The binder, a nanobody, covered a largely nonpolar patch on a bacterial RNA-binding protein, where an alanine-rich helix face met neighbouring loops and strands, with charged side chains around the rim. All structures and binding effects described here were inferred by computation, and none was measured.

Target sequence: MTTTFAVRGDYIQLDQLLKAANLVSSGGEAHAAVEAGLVKVDGRPESRKRAKLRVGQKVHFNGEDVLLVAEG

Starting nanobody: DVQLVESGGGLVQPGGSLRLSCAASGFDLNKYVFGWFRQAPGKEREFIGSIIASGGIAFYAVSEKGRFTISRDNSKNTLYLQMNSLRPEDTAVYYCAAQEAKTGLDYRYWGQGTLVTVSS

A model of the two together, with the target as the first chain:
């Protein structure tokens, strides 16, 4: 299932995105998910828990895809 | 040799509860992430949630928040899926799966599935 997430500025950090999209309950859970190898960005595993993500990128986690889009 | 075997499926009335088990023979639970999936007739396989090695933290698909709980018992080398408030739409074959932790690889090992039927 693919949903969209609007980025309000230049980027959103991966851990912040996971929290804001309700994919995890806390920053600690976001970090645990990234460290466990559960998160892909644009089809590639991402190990940097604070990676900067921008419009057009796709995050895969927990069987879900989140496409980053521009506000408005 | 590693093997995943699901059990605990069966017929349950709407509103009921059921606990599924996944015997993870040959796995070191601390080296794998385990996931629960389901497939209803005529539909694609659907992710329910996963549980990681570190701290036993579980993650759930957004659509499944609040009714299902994933846990594990390392002493029995077994994963669990507790399902509450079951509805006819939960009728499916439920699968346990495993992927190697920290590798970024997809789920490589799959059980044969256990059928859950929710009906009056």
């Amino acid at each position: 299932m693919t949903t969209t997430f609007a980025v309000r500025g230049d980027y959103i950090q991966l851990d912040q995105l996971l929290k804001a999209a309700n994919l995890v309950s806390s920053g600690g859970e976001a970090h645990a998910a990234v460290e466990a190898g559960l998160v892909k960005v644009d089809g590639r595993p991402e190990s940097r828990k604070r990676a900067k993500l921008r419009v057009g990128q796709k995050v895969h986690f927990n069987g879900e895809d989140v496409l980053l889009v521009a506000e408005g | 040799d590693v093997q995943l075997v699901e059990s605990g499926g069966g017929l349950v009335q709407p509103g009921g509860s059921l606990r599924l088990s996944c015997a993870a023979s040959g796995f070191d639970l601390n080296k794998y992430v385990f996931g629960w999936f389901r497939q209803a007739p005529g539909k694609e396989r659907e992710f329910i949630g996963s549980i990681i090695a570190s701290g036993g933290i579980a993650f759930y698909a957004v659509s499944e928040k609040g009714r299902f709980t994933i846990s594990r018992d390392n002493s029995k080398n077994t994963l669990y899926l507790q399902m509450n408030s079951l509805r006819p739409e939960d009728t499916a074959v439920y699968y346990c799966a495993a992927q190697e932790a920290k590798t970024g690889l997809d789920y490589r090992y799959w059980g044969q599935g256990t059928l859950v039927t929710v009906s009056s």

Numbering is sequential along each chain and follows no antibody scheme. In the starting model, binder Val33 of CDR1 and Ile52 and Phe59 of CDR2 converged on target Leu38. Binder Phe47 and Ser50 met target Asn62, while CDR3 made a backbone hydrogen bond to target Ala36 and a salt bridge to target Lys40.

## Variant 1: K31N+Q99R+L105G

Binder Gln99 grazed target Leu38, and neither Lys31 nor Leu105 of the binder had a steady partner. With all three replaced, predicted affinity was far lower than for the starting design. No reliable binding pose emerged. So few direct contacts could hardly explain the loss, though CDR3 may have changed shape.

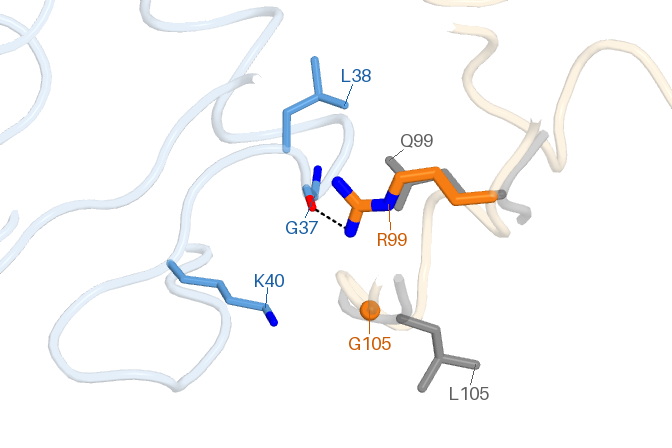
Q99R and L105G are shown near target Gly37, Leu38 and Lys40, with old side chains gray, new ones orange and target residues blue. Dashes in these pictures mark polar contacts in a single prediction; the text goes by what most predictions agree on, which may be fewer bonds.

## Variant 2: I52V+F59T+G104S

Binder Ile52 lay against target Ala32, Ala36 and Leu38, and binder Phe59 against target Val24, Glu29, Ala33, Leu38 and Phe61. In CDR3, Gly104 skimmed target Gly37, Lys40 and Pro45. The combination was expected to hurt badly, and the nanobody could no longer be placed with confidence. Shrinking two central hydrophobic residues plausibly cost buried surface, but the glycine mutation may have contributed too.

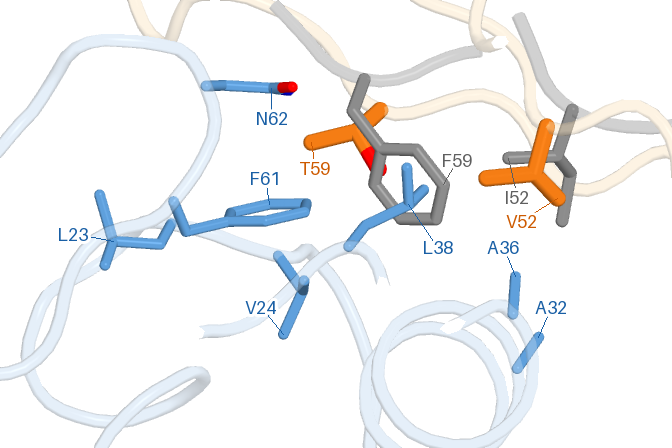
F59T and I52V are shown with target residues including Val24, Ala32, Ala36, Leu38 and Phe61.

## Variant 3: K102L

Binder Lys102 rested on target Ala36, and their backbones shared a hydrogen bond. Leucine here gave much lower predicted affinity. The complex was too uncertain to assign contacts, although a branched, nonpolar side chain may have disturbed that backbone pairing.

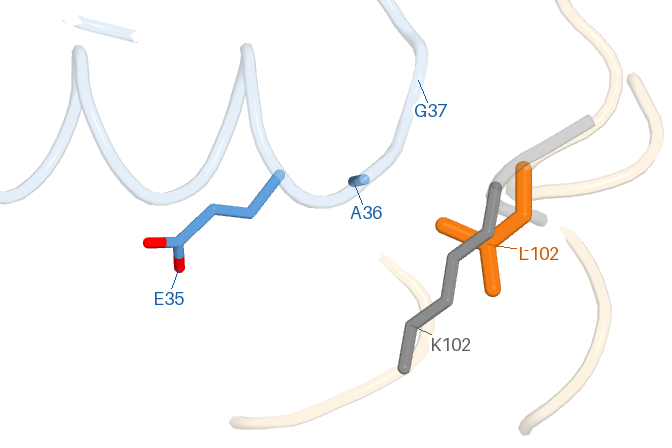
K102L is shown beside target Glu35, Ala36 and Gly37.

## Variant 4: A101Y

Ala101 in CDR3 only just reached target Ala36. Tyrosine was expected to help greatly, and this variant became the running best. The new residue packed against target Glu35 and Ala36, probably covering the end of the helix as a methyl group could not. The gain came despite the loss of three contacts: binder Ile52 with target Leu38, the packing of binder Lys102 on target Ala36, and the salt bridge from binder Asp106 to target Lys40.

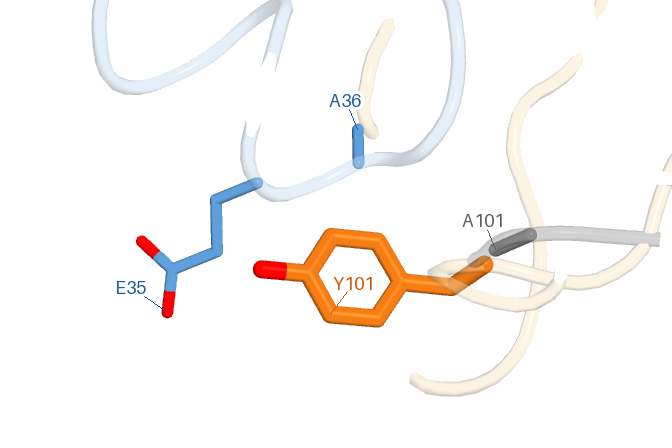
A101Y is shown with target Glu35 and Ala36.

## Variant 5: K31N+G104A+L105I

Of these binder positions, only Gly104 touched the target, lightly, at Gly37, Lys40 and Pro45. Predicted affinity fell far below that of the running best. Binder Ala104 now pressed against target Gly37 and Pro45, which may have reflected crowding, while the other two new residues made no lasting contact.

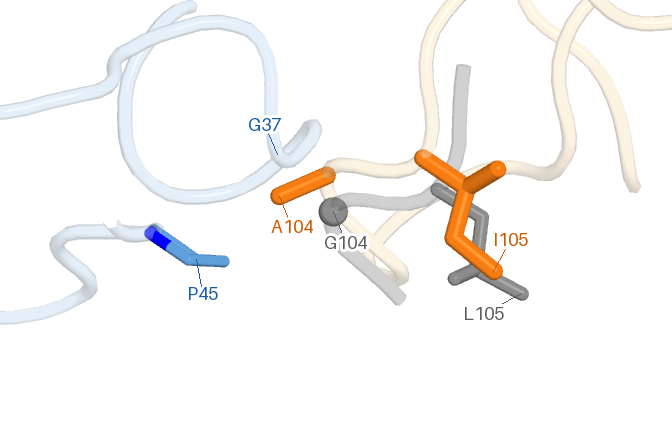
G104A and L105I are shown near target Gly37 and Pro45.

## Variant 6: S50N+G104A+L105I

The same two CDR3 mutations were joined by one at binder Ser50, which in the running best only brushed target Leu38 and Asn62. This set was expected to hurt. Binder Asn50 hydrogen-bonded to target Asn62, and binder Ala104 touched target Pro45 and made a backbone hydrogen bond to target Lys40. Binder Ile57 also settled against target Glu29. These additions apparently did not offset the cost of replacing the glycine.

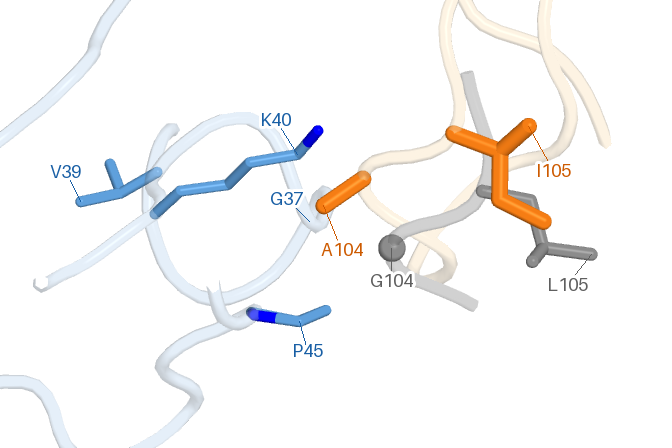
G104A and L105I are shown with target Gly37, Val39, Lys40 and Pro45.

## Variant 7: Y101A+K102G+G104S

These mutations removed the binder's Tyr101 ring from target Glu35 and Ala36, trimmed its backbone-bonded Lys102 and enlarged its lightly touching Gly104. Predicted affinity was far lower, and no dependable pose remained. Losing the ring and the glycine at 104 could both have mattered, but their effects could not be separated.

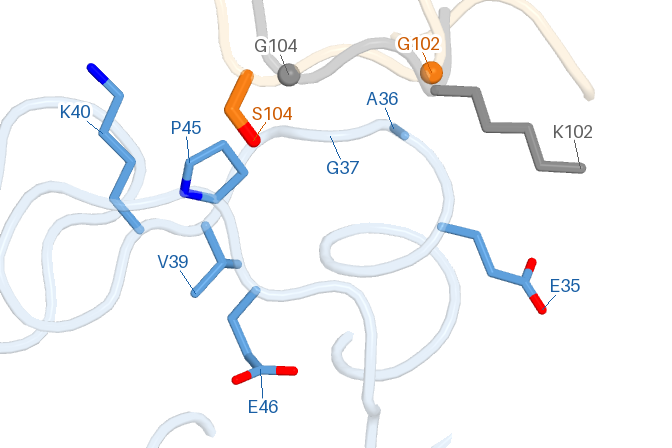
K102G and G104S are shown with target residues including Glu35, Ala36, Gly37, Lys40 and Pro45.

## Variant 8: G104A

Here binder Gly104, close to target Gly37, Lys40 and Pro45, was changed alone. One added methyl group was expected to hurt severely. The alanine packed against target Gly37 and Pro45, and binder Asp106 regained its salt bridge to target Lys40, so added contact was a poor guide. Glycine probably allowed a close approach or a backbone conformation that alanine strained, which could also account for variants 5 and 6.

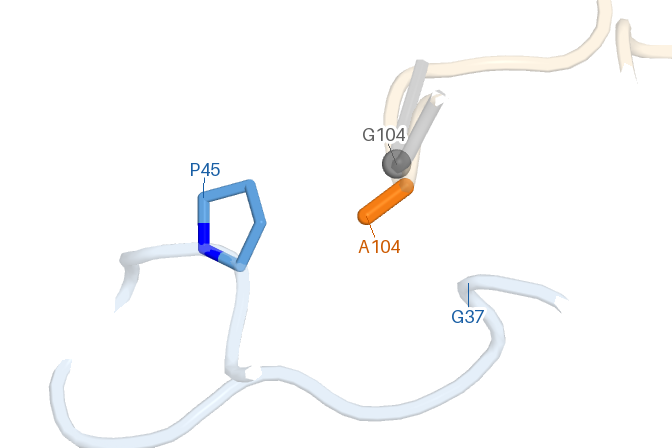
G104A is shown beside target Gly37 and Pro45.

## Variant 9: S50N+G55V+L105I

Binder Ser50 made glancing contact with target Leu38 and Asn62, while binder Gly55 and Leu105 had no regular partners. Predicted affinity was higher, and all three mutations joined A101Y in the running best. Binder Asn50 hydrogen-bonded to target Asn62, binder Ile52 returned to target Leu38, and the salt bridge to target Lys40 re-formed. Asparagine's longer polar side chain offered the simplest explanation, since the other new residues did not engage the target, but it was never tested alone.

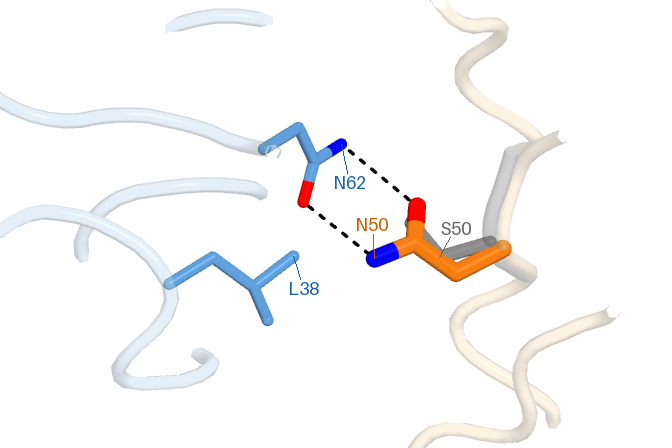
S50N is shown with target Leu38 and Asn62.

## Variant 10: V33L

Val33 in CDR1 sat against target Leu38. Lengthening it to leucine lowered predicted affinity. The new side chain reached target Ala36 as well as Leu38, perhaps intruding on space already well filled by binder Ile52 and Tyr101.

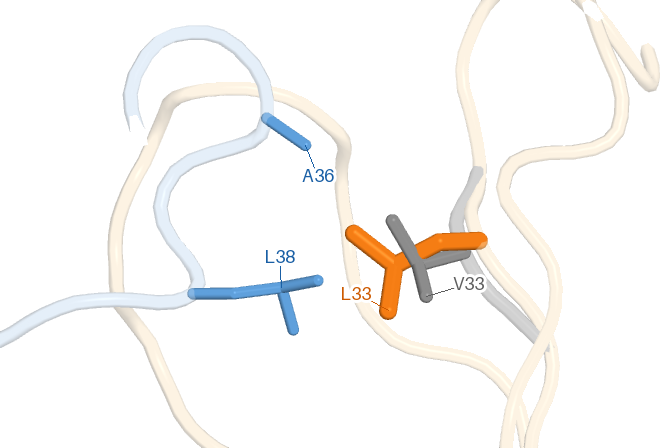
V33L is shown with target Ala36 and Leu38.

## Variant 11: F59Y

The ring of binder Phe59 lay among target Val24, Glu29, Ala33, Leu38 and Phe61. Adding a hydroxyl left predicted affinity about the same, and phenylalanine was retained. Tyrosine kept those contacts and hydrogen-bonded to the backbone of target Glu29 and Ala33. The new bonds may merely have repaid the cost of taking the hydroxyl out of water.

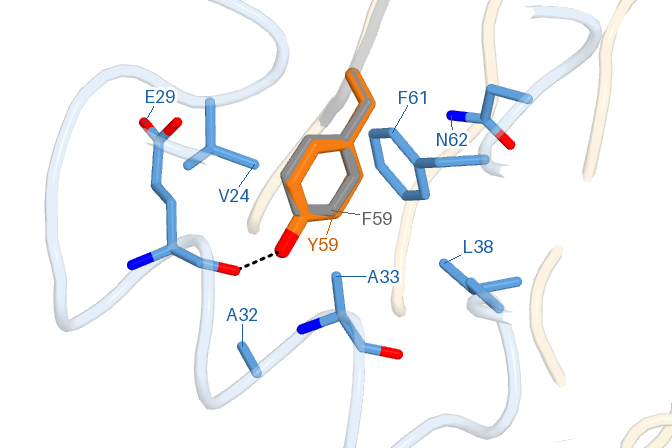
F59Y is shown among target residues including Val24, Glu29, Ala33, Leu38 and Phe61.

## Variant 12: K102G

Binder Lys102 held target Ala36 through a hydrogen bond between backbones. Removing its side chain was expected neither to help nor to hurt, and the running best stood. Glycine preserved the bond, suggesting that the main chain did the useful work here.

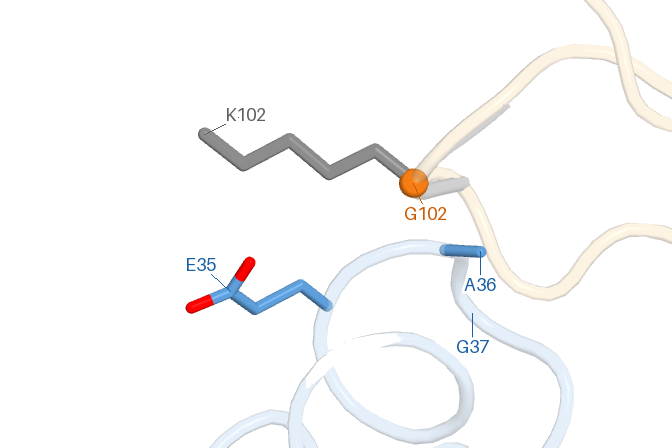
K102G is shown near target Glu35, Ala36 and Gly37.

## Variant 13: K102V

The same binder lysine, paired with target Ala36, next became valine. Predicted affinity dropped sharply. Valine lost the hydrogen bond and only grazed target Glu35, Ala36 and Gly37, while binder Tyr101 came away from target Glu35. Taken with the leucine and glycine results, this suggested that branched hydrophobic side chains displaced this stretch of CDR3.

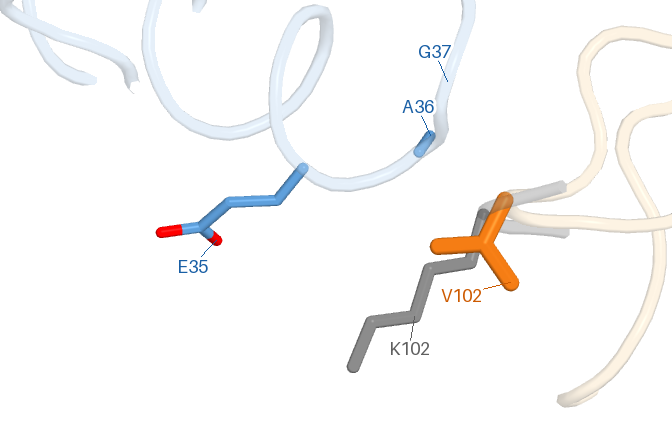
K102V is shown with target Glu35, Ala36 and Gly37.

## Variant 14: I57V+Y101K+D106N

Binder Ile57 skimmed target Glu29 and Ala32, binder Tyr101 covered target Glu35 and Ala36, and binder Asp106 paired with target Lys40. Changing all three was expected to hurt. Afterwards the valine brushed only target Glu29, the lysine packed only on target Ala36, and the asparagine scarcely reached target Lys40. Lost ring coverage was a plausible cause, though it was not isolated.

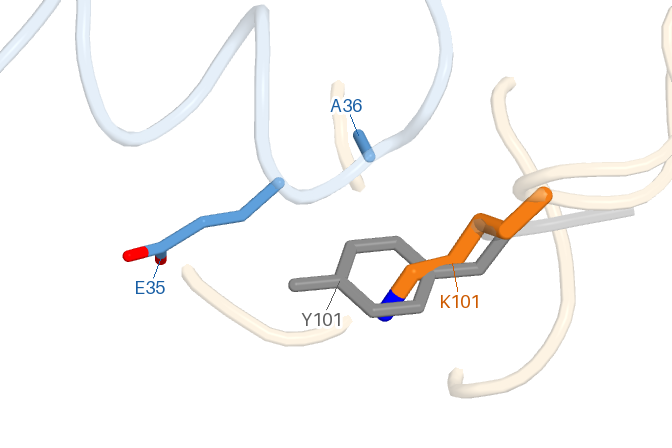
Y101K is shown beside target Glu35 and Ala36.

## Variant 15: Y101F+K102G+D106E

These binder positions supplied, respectively, the ring on target Glu35 and Ala36, the backbone bond to target Ala36 and the salt bridge to target Lys40. Predicted affinity was essentially unchanged, and the mutations were not carried forward. All three interactions survived, suggesting that the ring at 101 mattered more than its hydroxyl.

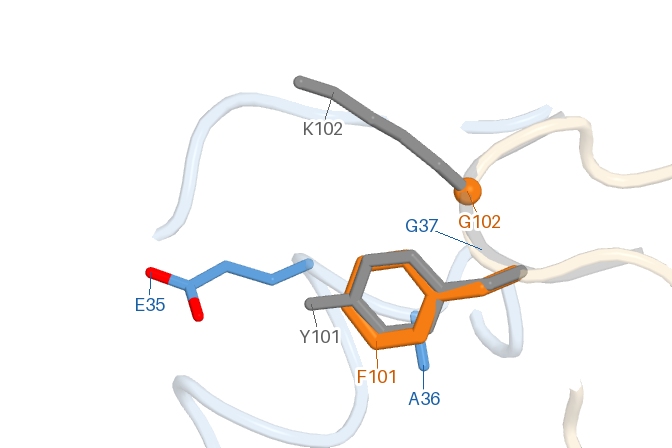
K102G and Y101F are shown with target Glu35, Ala36 and Gly37.

## Variant 16: N50S+Y101A+I105L

Three binder residues reverted to their starting identities: Asn50, bonded to target Asn62; Tyr101, lying on target Glu35 and Ala36; and Ile105, which had no steady partner. The result was much lower predicted affinity. Serine and alanine made only marginal contacts and the salt bridge disappeared, although binder Tyr60 gained a backbone hydrogen bond to target Asn62. Giving up both the ring and the amide probably explained much of the decline.

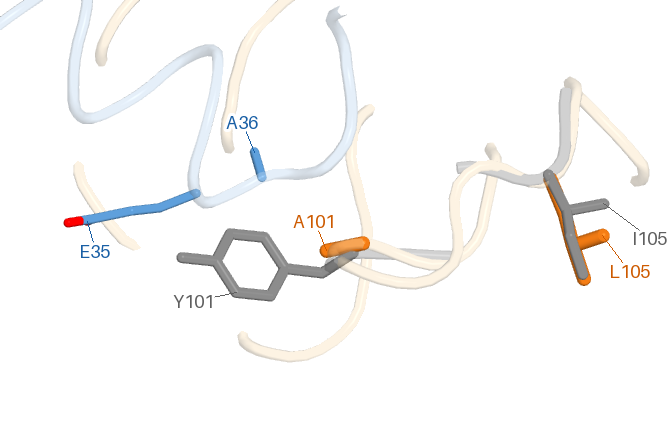
Y101A and I105L are shown with target Glu35 and Ala36.

## Variant 17: D106F

Binder Asp106 formed the salt bridge with target Lys40. Phenylalanine was expected to make little difference, and aspartate stayed in the running best. The ring found no stable contact, so the bridge appeared dispensable, perhaps because water competed effectively for both charges.

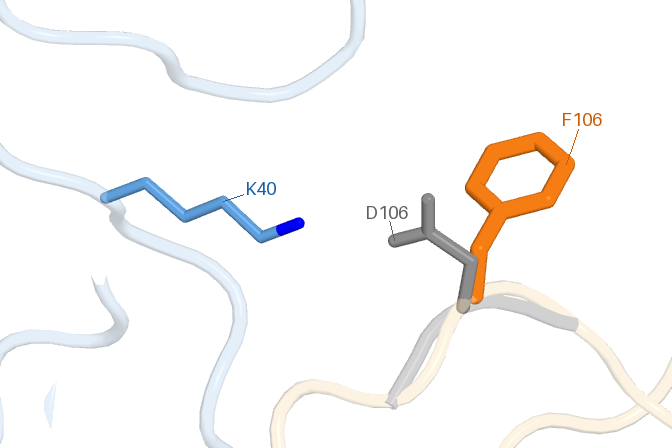
D106F is shown near target Lys40.

## Variant 18: N30S+V55T+Y101P

Binder Asn30 and Val55 made no consistent contact, whereas binder Tyr101 lay over target Glu35 and Ala36. Together these mutations lowered predicted affinity. Proline packed only on target Ala36, and binder Lys102 lost its backbone bond to that residue, while binder Gly104 gained one to target Lys40. Proline probably both covered less surface and redirected the loop, though the accompanying mutations could have contributed.

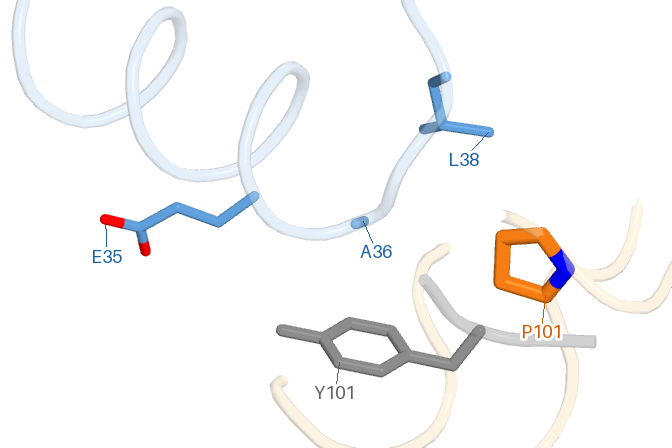
Y101P is shown with target Glu35, Ala36 and Leu38.

## The resulting design

The overall best was variant 9, carrying S50N+G55V+A101Y+L105I relative to the start. Its predicted affinity was far higher than the starting nanobody's, and its interface was modelled with confidence.

Final nanobody: DVQLVESGGGLVQPGGSLRLSCAASGFDLNKYVFGWFRQAPGKEREFIGNIIASVGIAFYAVSEKGRFTISRDNSKNTLYLQMNSLRPEDTAVYYCAAQEYKTGIDYRYWGQGTLVTVSS

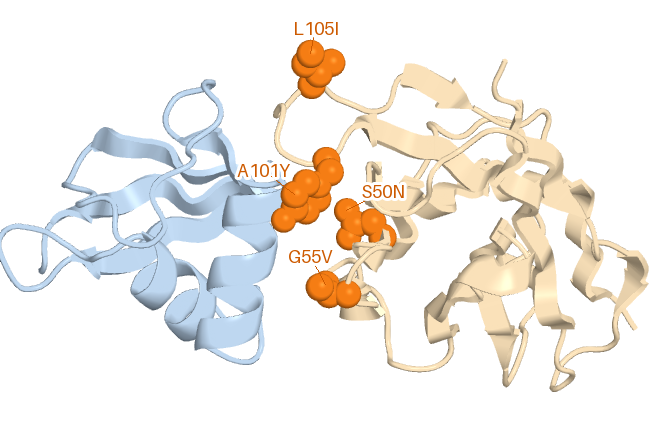
The whole final complex is shown with the target pale blue, the binder pale orange and the side chains that differ from the start as orange spheres.

## What this target wanted

The predictions favored a snug hydrophobic centre over target Leu38 and the adjacent helix, built from binder Val33, Ile52 and an aromatic residue at 59. The clearest gain came from an aromatic ring at binder position 101, covering target Glu35 and Ala36. Next to it, binder position 102 needed to keep its backbone bond to target Ala36, as lysine and glycine both did, and position 104 was best left as glycine. Asparagine at binder position 50 suited target Asn62, although that evidence came only from combined mutations. The salt bridge from binder position 106 appeared optional.

The predictions argued against leucine at binder position 33, branched hydrophobic residues at 102, even a methyl group at 104, and combinations that removed the ring at 59 or 101. Extra contacts alone were no assurance of higher predicted affinity, particularly where a small residue already fitted.